A two-helix minibinder against a Clostridium PBS lyase

The binder covered a mostly helical surface of PBS lyase from Clostridium, with acidic residues at one end, aliphatic and aromatic side chains across the middle, and short loops flanked by mixed charges at the other end. Every structure and outcome here reflects how a predictive model saw the interface, and none came from an experiment.

The target sequence, possibly a single domain of the protein: MKHQKGALIINIPLVTQQTGKGDIMDVDILRQELKNNNIDNAIRIIEEFGENKFYESLPYLIKCFEDTNNHKLRNTIAIALADIGDQSALKPIINALNDPKTIGKRGTLLYALGFFDYSPYIELLTNLIISGNFEESRQSLSLLEAIDINIEHEVIDECTKKINKDIKRQEEKIEFLLEAIDILESLKK

The starting binder, 65 residues long: RTKKRLHKEFIEFLEDFRERNGISYSDSDDDDDDDDASGGLSSAEAYRFMRLAWELFQEFLARLD

A model of the two together, with the target as the first chain:
Amino acid sequence: MKHQKGALIINIPLVTQQTGKGDIMDVDILRQELKNNNIDNAIRIIEEFGENKFYESLPYLIKCFEDTNNHKLRNTIAIALADIGDQSALKPIINALNDPKTIGKRGTLLYALGFFDYSPYIELLTNLIISGNFEESRQSLSLLEAIDINIEHEVIDECTKKINKDIKRQEEKIEFLLEAIDILESLKK
Amino acid sequence: RTKKRLHKEFIEFLEDFRERNGISYSDSDDDDDDDDASGGLSSAEAYRFMRLAWELFQEFLARLD
């Protein structure tokens, strides 16, 4: 729980004597900071909630996660949800990965997803491998690689079918482009 | 915890770098884009930097385990 440089140090191993740096964790304090648009303070509080596995904050964290348009705040909440680790946060994270407002800012969401049982969402990962941006495709491949349970053959076959369909589409595009090159070369004379 | 925060910070950096340099996975590595209005890196150079940064960061994290 020690942070690198300049961070608050929450000293849980000193629980018998540690009250000096430990703040009272209260959902109403976070609510007030967000109401006042004190995002930097809200981020610090959310990080503390996650680090201390403050379970009572979970419903409010999920609400904030779903409502916010601030990418850094959403990512901070995603990490706190992963720290708490309750499976009820899985669907909110999946919904965020499909929400247009997170386009281009989904890398931390995919990282956080890895701390839940995401195995029901192999098709989502497959779609991101096929058509995601740089970090989306690489994180999705890593998540797929990390699955350590057996998956139904039908699910795997459907996902490999999607990948093979895209491979075929790329091969056809290459053939078309090669034809265009041939035509252009014929114009040199 | 610190590992999760490091991951978030690196990913956010990479996303910002990708957007500033106009890189998209669906556009792939475009070696023909030498006209870089941002004043520094071609698309191909920026993409290769992202690949290297990603690989080094994954190796760094593996050593923390």
């Amino acid at each position: 729980m020690k942070h690198q440089k300049g961070a608050l140090i929450i000293n849980i191993p000193l629980v018998t004597q540690q009250t000096g740096k430990g703040d009272i964790m209260d959902v109403d304090i976070l609510r007030q900071e967000l109401k006042n648009n004190n995002i930097d303070n809200a981020i610090r509080i959310i990080e503390e909630f996650g680090e201390n596995k403050f379970y009572e904050s979970l419903p409010y964290l999920i609400k904030c996660f779903e409502d916010t348009n601030n990418h850094k705040l959403r990512n901070t909440i995603a990490i706190a949800l992963a720290d708490i680790g309750d499976q009820s946060a899985l669907k909110p994270i999946i919904n965020a990965l499909n929400d247009p407002k997170t386009i281009g800012k989904r890398g931390t969401l995919l990282y956080a997803l890895g701390f839940f049982d995401y195995s029901p969402y192999i098709e989502l990962l497959t779609n991101l491998i096929i058509s995601g941006n740089f970090e989306e495709s690489r994180q999705s491949l890593s998540l797929l690689e990390a699955i350590d349970i057996n998956i139904e053959h039908e699910v795997i076959d459907e996902c490999t079918k999607k990948i093979n369909k895209d491979i075929k589409r790329q091969e056809e595009k290459i053939e078309f482009l090669l034809e265009a090159i041939d035509i252009l070369e014929s114009l040199k004379k | 915890r610190t590992k999760k925060r490091l991951h978030k910070e690196f990913i956010e950096f990479l996303e910002d770098f990708r957007e500033r340099n106009g890189i998209s996975y669906s556009d792939s590595d475009d070696d023909d884009d030498d006209d870089d209005a941002s004043g520094g890196l071609s698309s191909a150079e920026a993409y290769r930097f992202m690949r290297l940064a990603w690989e080094l960061f994954q190796e760094f994290l593996a050593r923390l385990d």

The binder's first helix lay along this surface, and a long acidic loop led to a second helix that met its far end. A script chose the mutations, and each design was compared with the best so far, the baseline.

The first design carried E12K and E19A, both in the first helix, and was predicted to bind far worse. E12 had formed a salt bridge with the target's K72 and a hydrogen bond with its N75, while E19 had paired with the target's K105. Neither replacement held a lasting contact. Losing acids that faced lysines probably explained the drop, though their shares could not be separated.

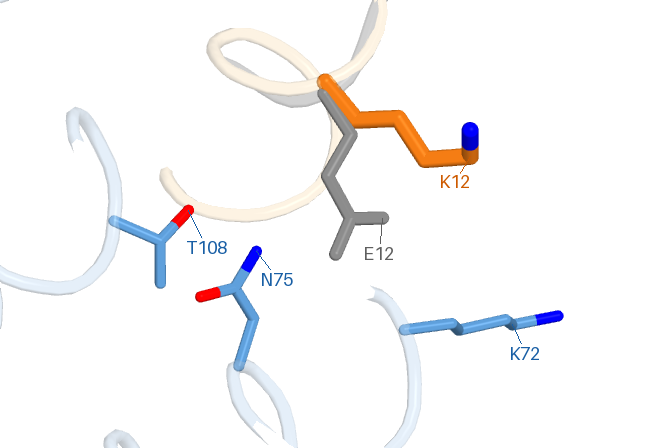
E12K beside target K72, N75 and T108, with the old side chain gray, the new one orange and the target's residues blue. In every panel, a dashed line is a polar contact in that particular model; the discussion ignores those that don't recur across predictions.

With K4I and E12Q in the first helix and W54Y in the second, the modelled interface deteriorated sharply. K4 had lain against the target's I79, A82, Y111 and F115 and formed a salt bridge with its D83. W54 had covered the target's F134, R138 and Q139. The variant could not be placed reliably, so I could only infer that lost charges and a smaller ring were responsible.

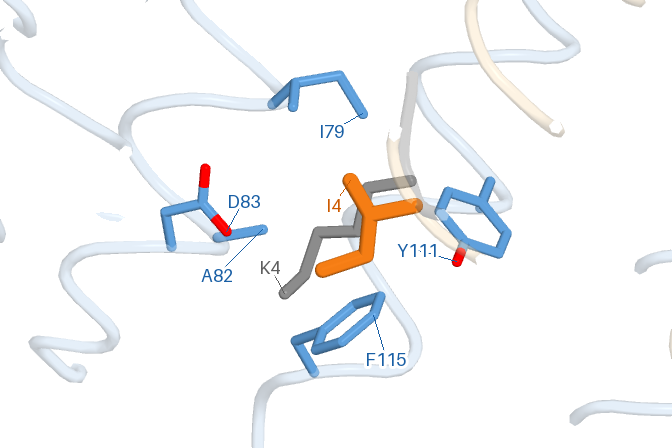
K4I with target I79, A82, D83, Y111 and F115.

K3L, E15D and R18H, all in the first helix, were strongly disfavored by the calculation. K3 had only grazed the target's Y111, but E15 had hydrogen-bonded to the backbone of target R106 and G107, and R18 had engaged the target's G104 backbone and E135. No trustworthy pose emerged. Aspartate and histidine may have been too short to reach those partners.

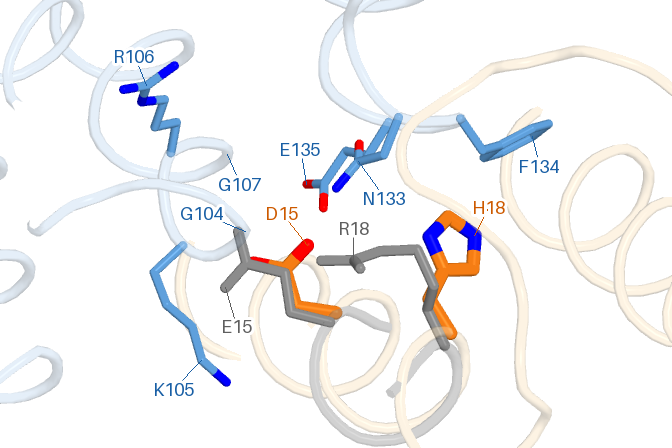
E15D and R18H with target G104 to G107 and N133 to E135.

The design with K4F and E15R underperformed badly in silico, and its position on the target was uncertain. Phenylalanine could not replace K4's salt bridge to target D83. Arginine could not accept hydrogen bonds from the target's backbone as E15 presumably had, and it put positive charge near the target's K105.

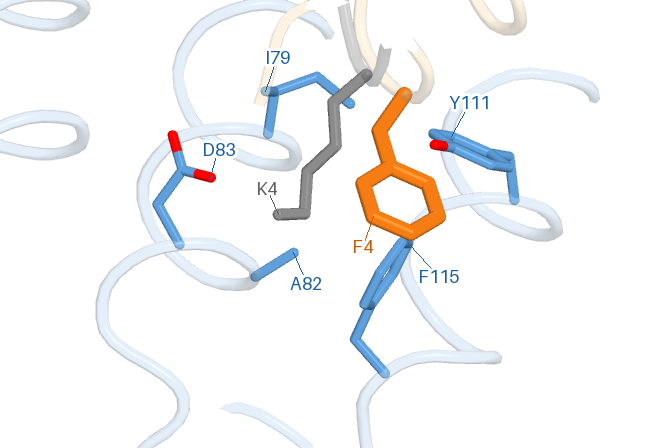
K4F laid onto the earlier design's pose, with target I79, A82, D83, Y111 and F115.

Combining K4E, E15W and M50I also gave much weaker predicted binding, with no dependable pose. A glutamate at binder position 4 would have faced the like charge of target D83, and tryptophan would have put bulk where E15 met the target's backbone. M50, in the second helix, had touched target F134, but the effect of isoleucine there was unreadable.

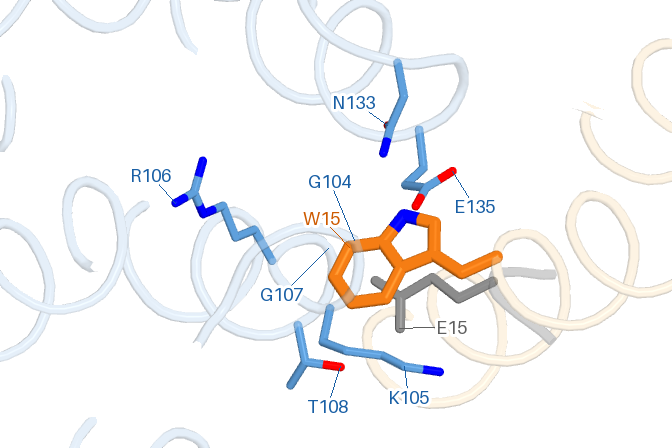
E15W laid onto the earlier design's pose, with target G104 to T108, N133 and E135.

For R5K with R18N, the modelled interface deteriorated greatly. R5, early in the first helix, had bridged the target's E47 and E51, whereas lysine kept only E47. Asparagine gave up R18's backbone hydrogen bond and salt bridge, merely brushing target E135. The binder's L14, E15 and W54 also lost contact with target F134, E135 and R138 respectively, suggesting that this end of the interface had loosened.

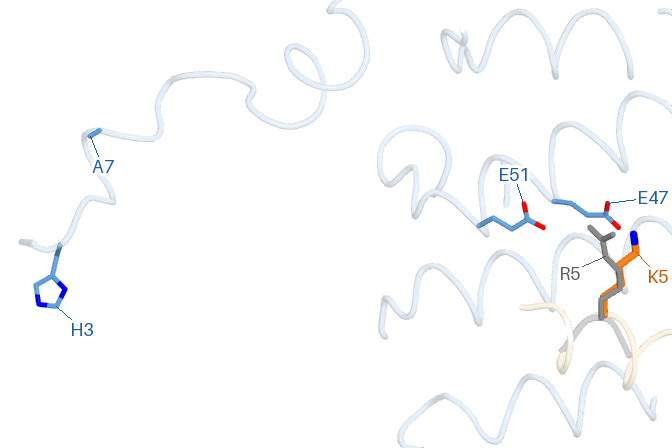
R5K with target H3, A7, E47 and E51.

R5H and E9Q, both in the first helix, left predicted binding about the same, and the baseline stayed. Histidine rested against target E47 without either of R5's salt bridges, position 9 made no lasting contact before or after, and the binder's K8 picked up target T76. Those salt bridges therefore seemed dispensable, which pointed to R18N as the likelier problem in the preceding design.

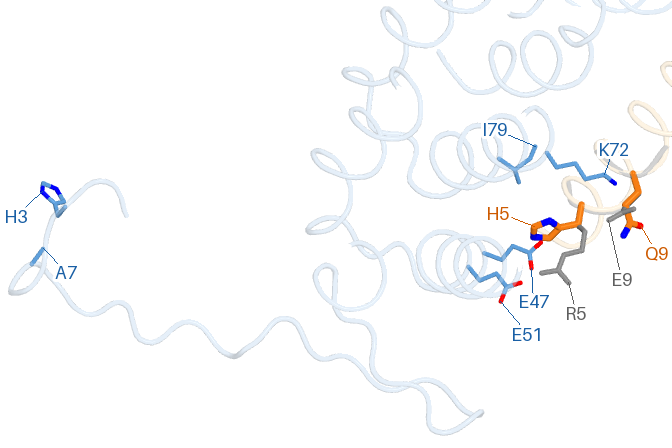
R5H and E9Q with target E47, E51, K72 and I79.

The calculation heavily disfavored H7T, E12M and L14M together. Along the first helix, H7 had leaned on the target's Y111 and L14 on its F134. Threonine offered less surface than a ring, and methionine at position 12 lacked the charge to pair with target K72. With no credible pose, these remained conjectures.

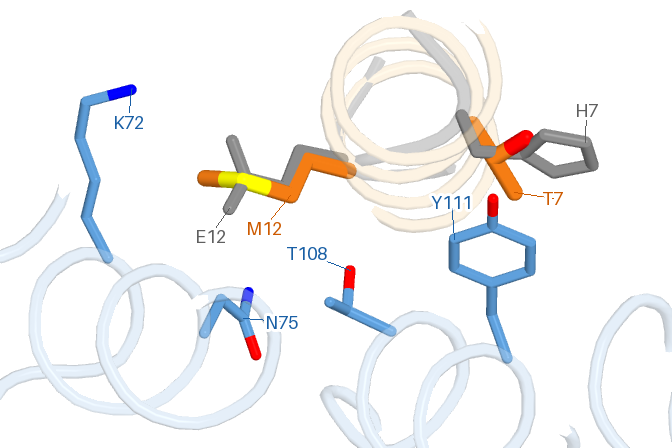
E12M and H7T laid onto the earlier design's pose, with target K72, N75, T108 and Y111.

R5S with L14E was predicted to bind far worse and could not be docked with any certainty. Serine removed the salt bridges to target E47 and E51, but so had histidine, without evident cost. I therefore suspected L14E more, since it set a carboxylate against the target's hydrophobic F134, close to its E135.

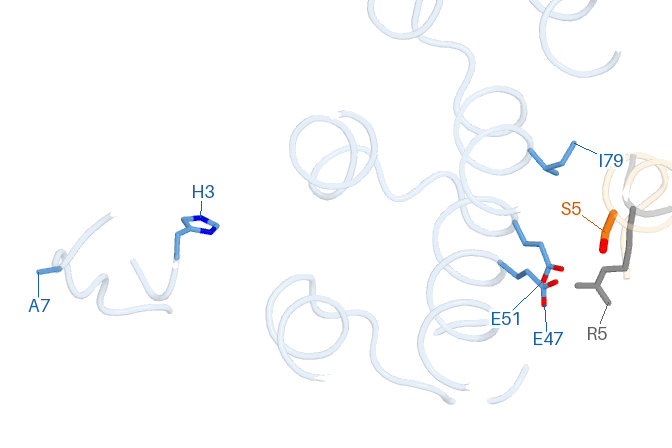
R5S with target H3, A7, E47, E51 and I79.

A design bearing R1Q, K4P and R18Q underperformed in silico by a wide margin. Glutamine at the binder's N terminus lost R1's contact with target E51. Proline kept only target Y111 from K4's site, and Q18 just skimmed target N133, F134 and E135. The binder's I11 and E15 also slipped from target Y111 and E135 respectively. The helix had apparently lost its grip at both ends.

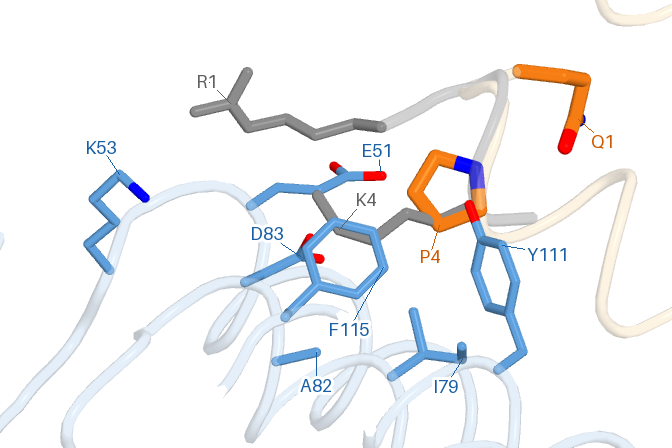
K4P and R1Q with target E51, I79, A82, D83, Y111 and F115.

E12Y and E15R, with Y25N in the long loop, were predicted to bind worse. Tyrosine kept the hydrogen bond to target N75 and touched its K72, but without a salt bridge. R15 lost the backbone hydrogen bonds and sat near the like charge of target K105. Of Y25's partners, target G132, N133 and F134, asparagine kept only N133. The binder shifted: H7 hydrogen-bonded to target Q139, I11 left target T108 and Y111 for E135, and R18 released target G104. The new contacts evidently did not compensate.

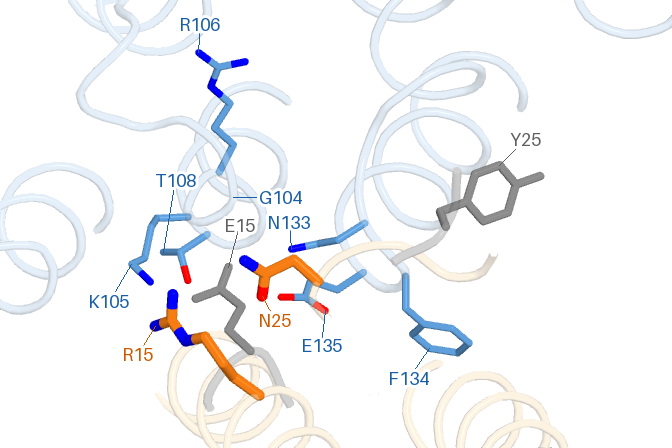
E15R and Y25N with target G104, K105, R106, T108 and N133 to E135.

The modelled interface deteriorated with E9D, R18E and Y47K. Position 9 again stayed clear of the target. Glutamate at position 18 turned the salt bridge with target E135 into a meeting of like charges. Y47, in the second helix, had lain against target F134 and hydrogen-bonded to its R138, and lysine did neither. Either loss could have accounted for the result.

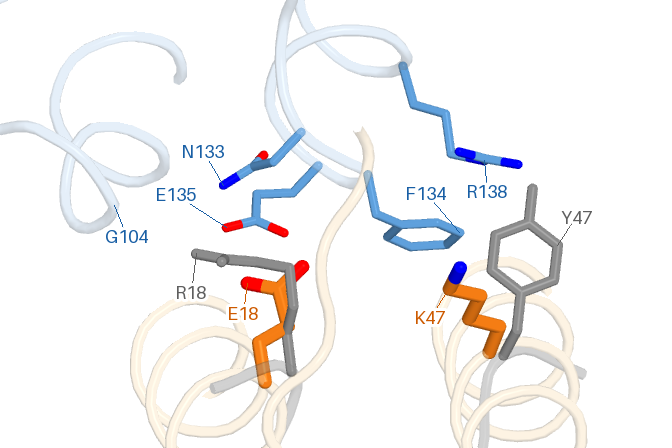
R18E and Y47K with target G104, N133, F134, E135 and R138.

K4L, E12H and E15L were strongly disfavored by the calculation, which found no convincing placement. Leucine might have suited the nonpolar residues around binder position 4, but it could not pair with target D83. The other mutations removed the carboxylates that had engaged target K72 and the backbone of target R106 and G107, so the first helix had probably lost too many polar anchors.

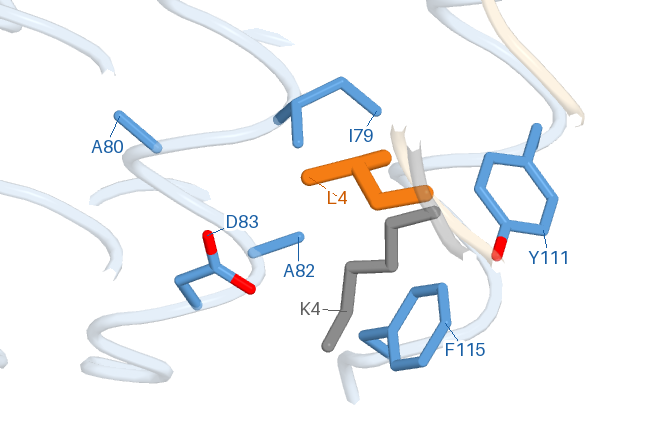
K4L laid onto the earlier design's pose, with target I79, A82, D83, Y111 and F115.

R51E and L61M, both in the second helix, outperformed the baseline in silico. The binder's R51 had rested on target F134, close to the like charge of target R138. Glutamate kept the F134 contact and formed a salt bridge with R138, although the binder's Y47 lost its hydrogen bond to that arginine. Position 61 had no lasting contact either way, so the charge reversal was the likelier cause. Both mutations were carried into the new baseline.

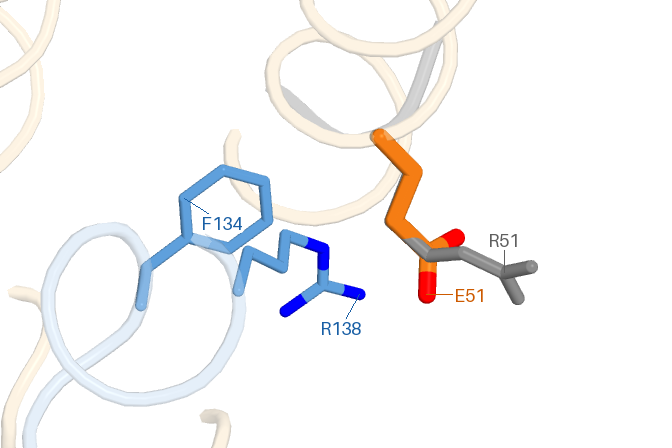
R51E with target F134 and R138.

Against that baseline, R1E, K4G and E19Y were predicted to bind worse. E1 lost R1's contacts with the target's E51, and Y19 offered nothing in place of the salt bridge to target K105. Glycine left K4's site nearly empty, only grazing target I79 and Y111, while the binder's I11 came away from target T108 and Y111. Glycine may also have made the helix less stable.

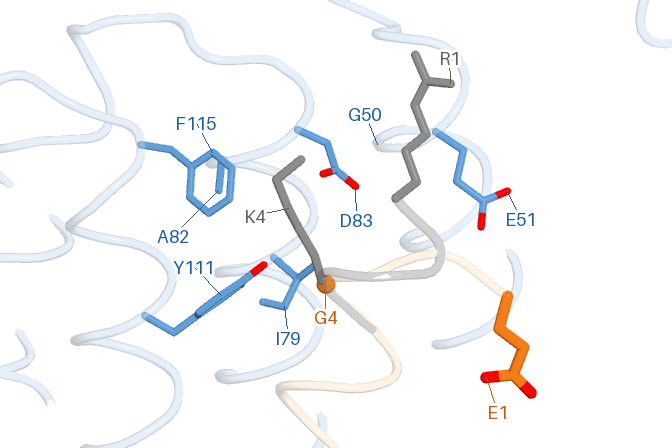
K4G and R1E with target E51, I79, A82, D83, Y111 and F115.

With K4Q, E51G and W54H in the binder, the modelled interface deteriorated severely and the pose became unreliable. Glutamine had no charge to offer target D83, glycine removed the recently gained salt bridge to target R138, and histidine had less surface than tryptophan for covering target F134, R138 and Q139. Any of these could have contributed.

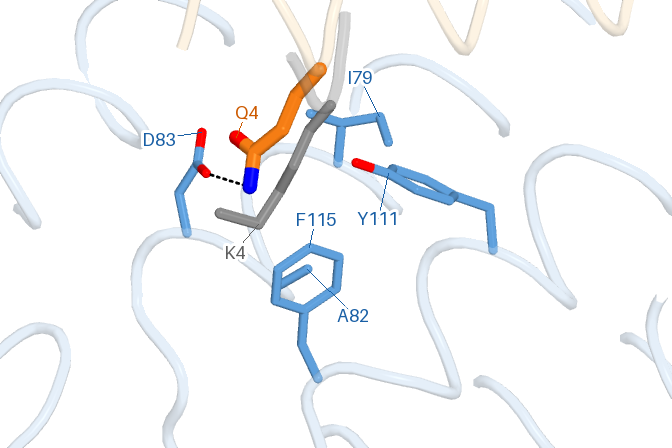
K4Q with target I79, A82, D83, Y111 and F115.

The calculation favored K8Q and I11M in the first helix, together with S38P in the loop. Q8 kept the lysine's contacts with target N75, I79 and T108 and added a hydrogen bond to its T76. M11 stayed on target G107 but exchanged T108 and Y111 for E135. Position 38 remained out of contact. The binder's Y47 regained its hydrogen bond to target R138, while R1 left target E51. The added hydrogen bonds may have helped, but no mutation was tested alone. All three entered the baseline.

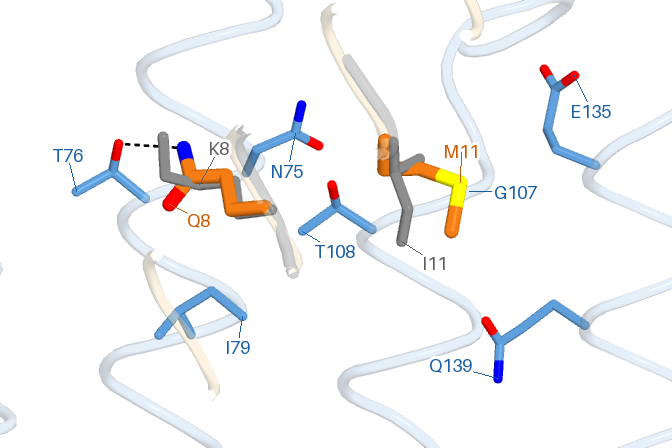
K8Q and I11M with target N75, T76, I79, G107, T108, E135 and Q139.

D27G and D35E in the loop, with E59A in the second helix, made no appreciable difference to predicted binding. None of these positions held a contact with the target before or after, which probably explained the tolerance. The binder's M11 newly touched target Q139, but the mutations were not kept.

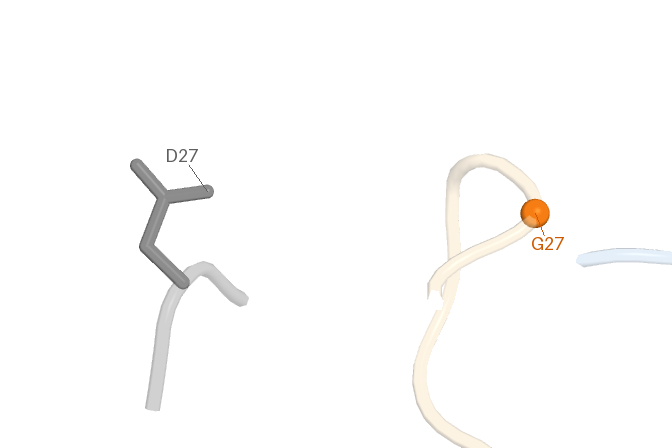
D27G, with the old binder laid onto the new pose and no target residue close enough to be drawn.

The best design overall thus carried K8Q, I11M, S38P, R51E and L61M. It was predicted to bind better than the starting design, with a confidently modelled interface.

Its sequence: RTKKRLHQEFMEFLEDFRERNGISYSDSDDDDDDDDAPGGLSSAEAYRFMELAWELFQEFMARLD

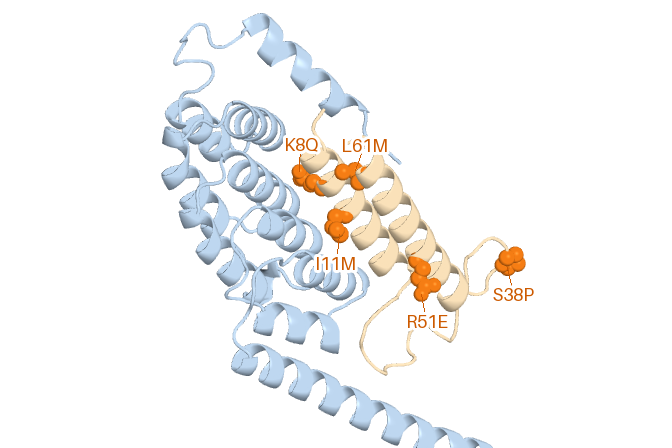
The whole final complex, with the target pale blue, the binder pale orange and the side chains that differ from the start as orange spheres.

Along the first helix, the predictions favored long polar side chains matched to the target: lysine at position 4 to cross the nonpolar patch and reach target D83, glutamate at 12 for target K72 and N75, glutamate at 15 for the backbone of target R106 and G107, and arginine at 18 for target G104 and E135. Every design that altered one of these fared worse in silico, though always with other mutations present. The best design also had glutamine at 8 for target T76, methionine at 11 against target G107 and E135, and glutamate at 19 for target K105.

Around the target's F134, the predictions favored hydrophobic and aromatic cover from the binder's L14, Y47, M50 and W54, with Y25 on the adjoining target loop and an acid at binder position 51 to meet target R138. Binder position 5 tolerated histidine, and positions away from the surface appeared permissive. The things to avoid, as far as the calculations showed, were shortening or neutralizing the polar anchors, stripping the cover from target F134, and placing like charges opposite target D83, K72, K105 or R138, or an acid at binder position 18.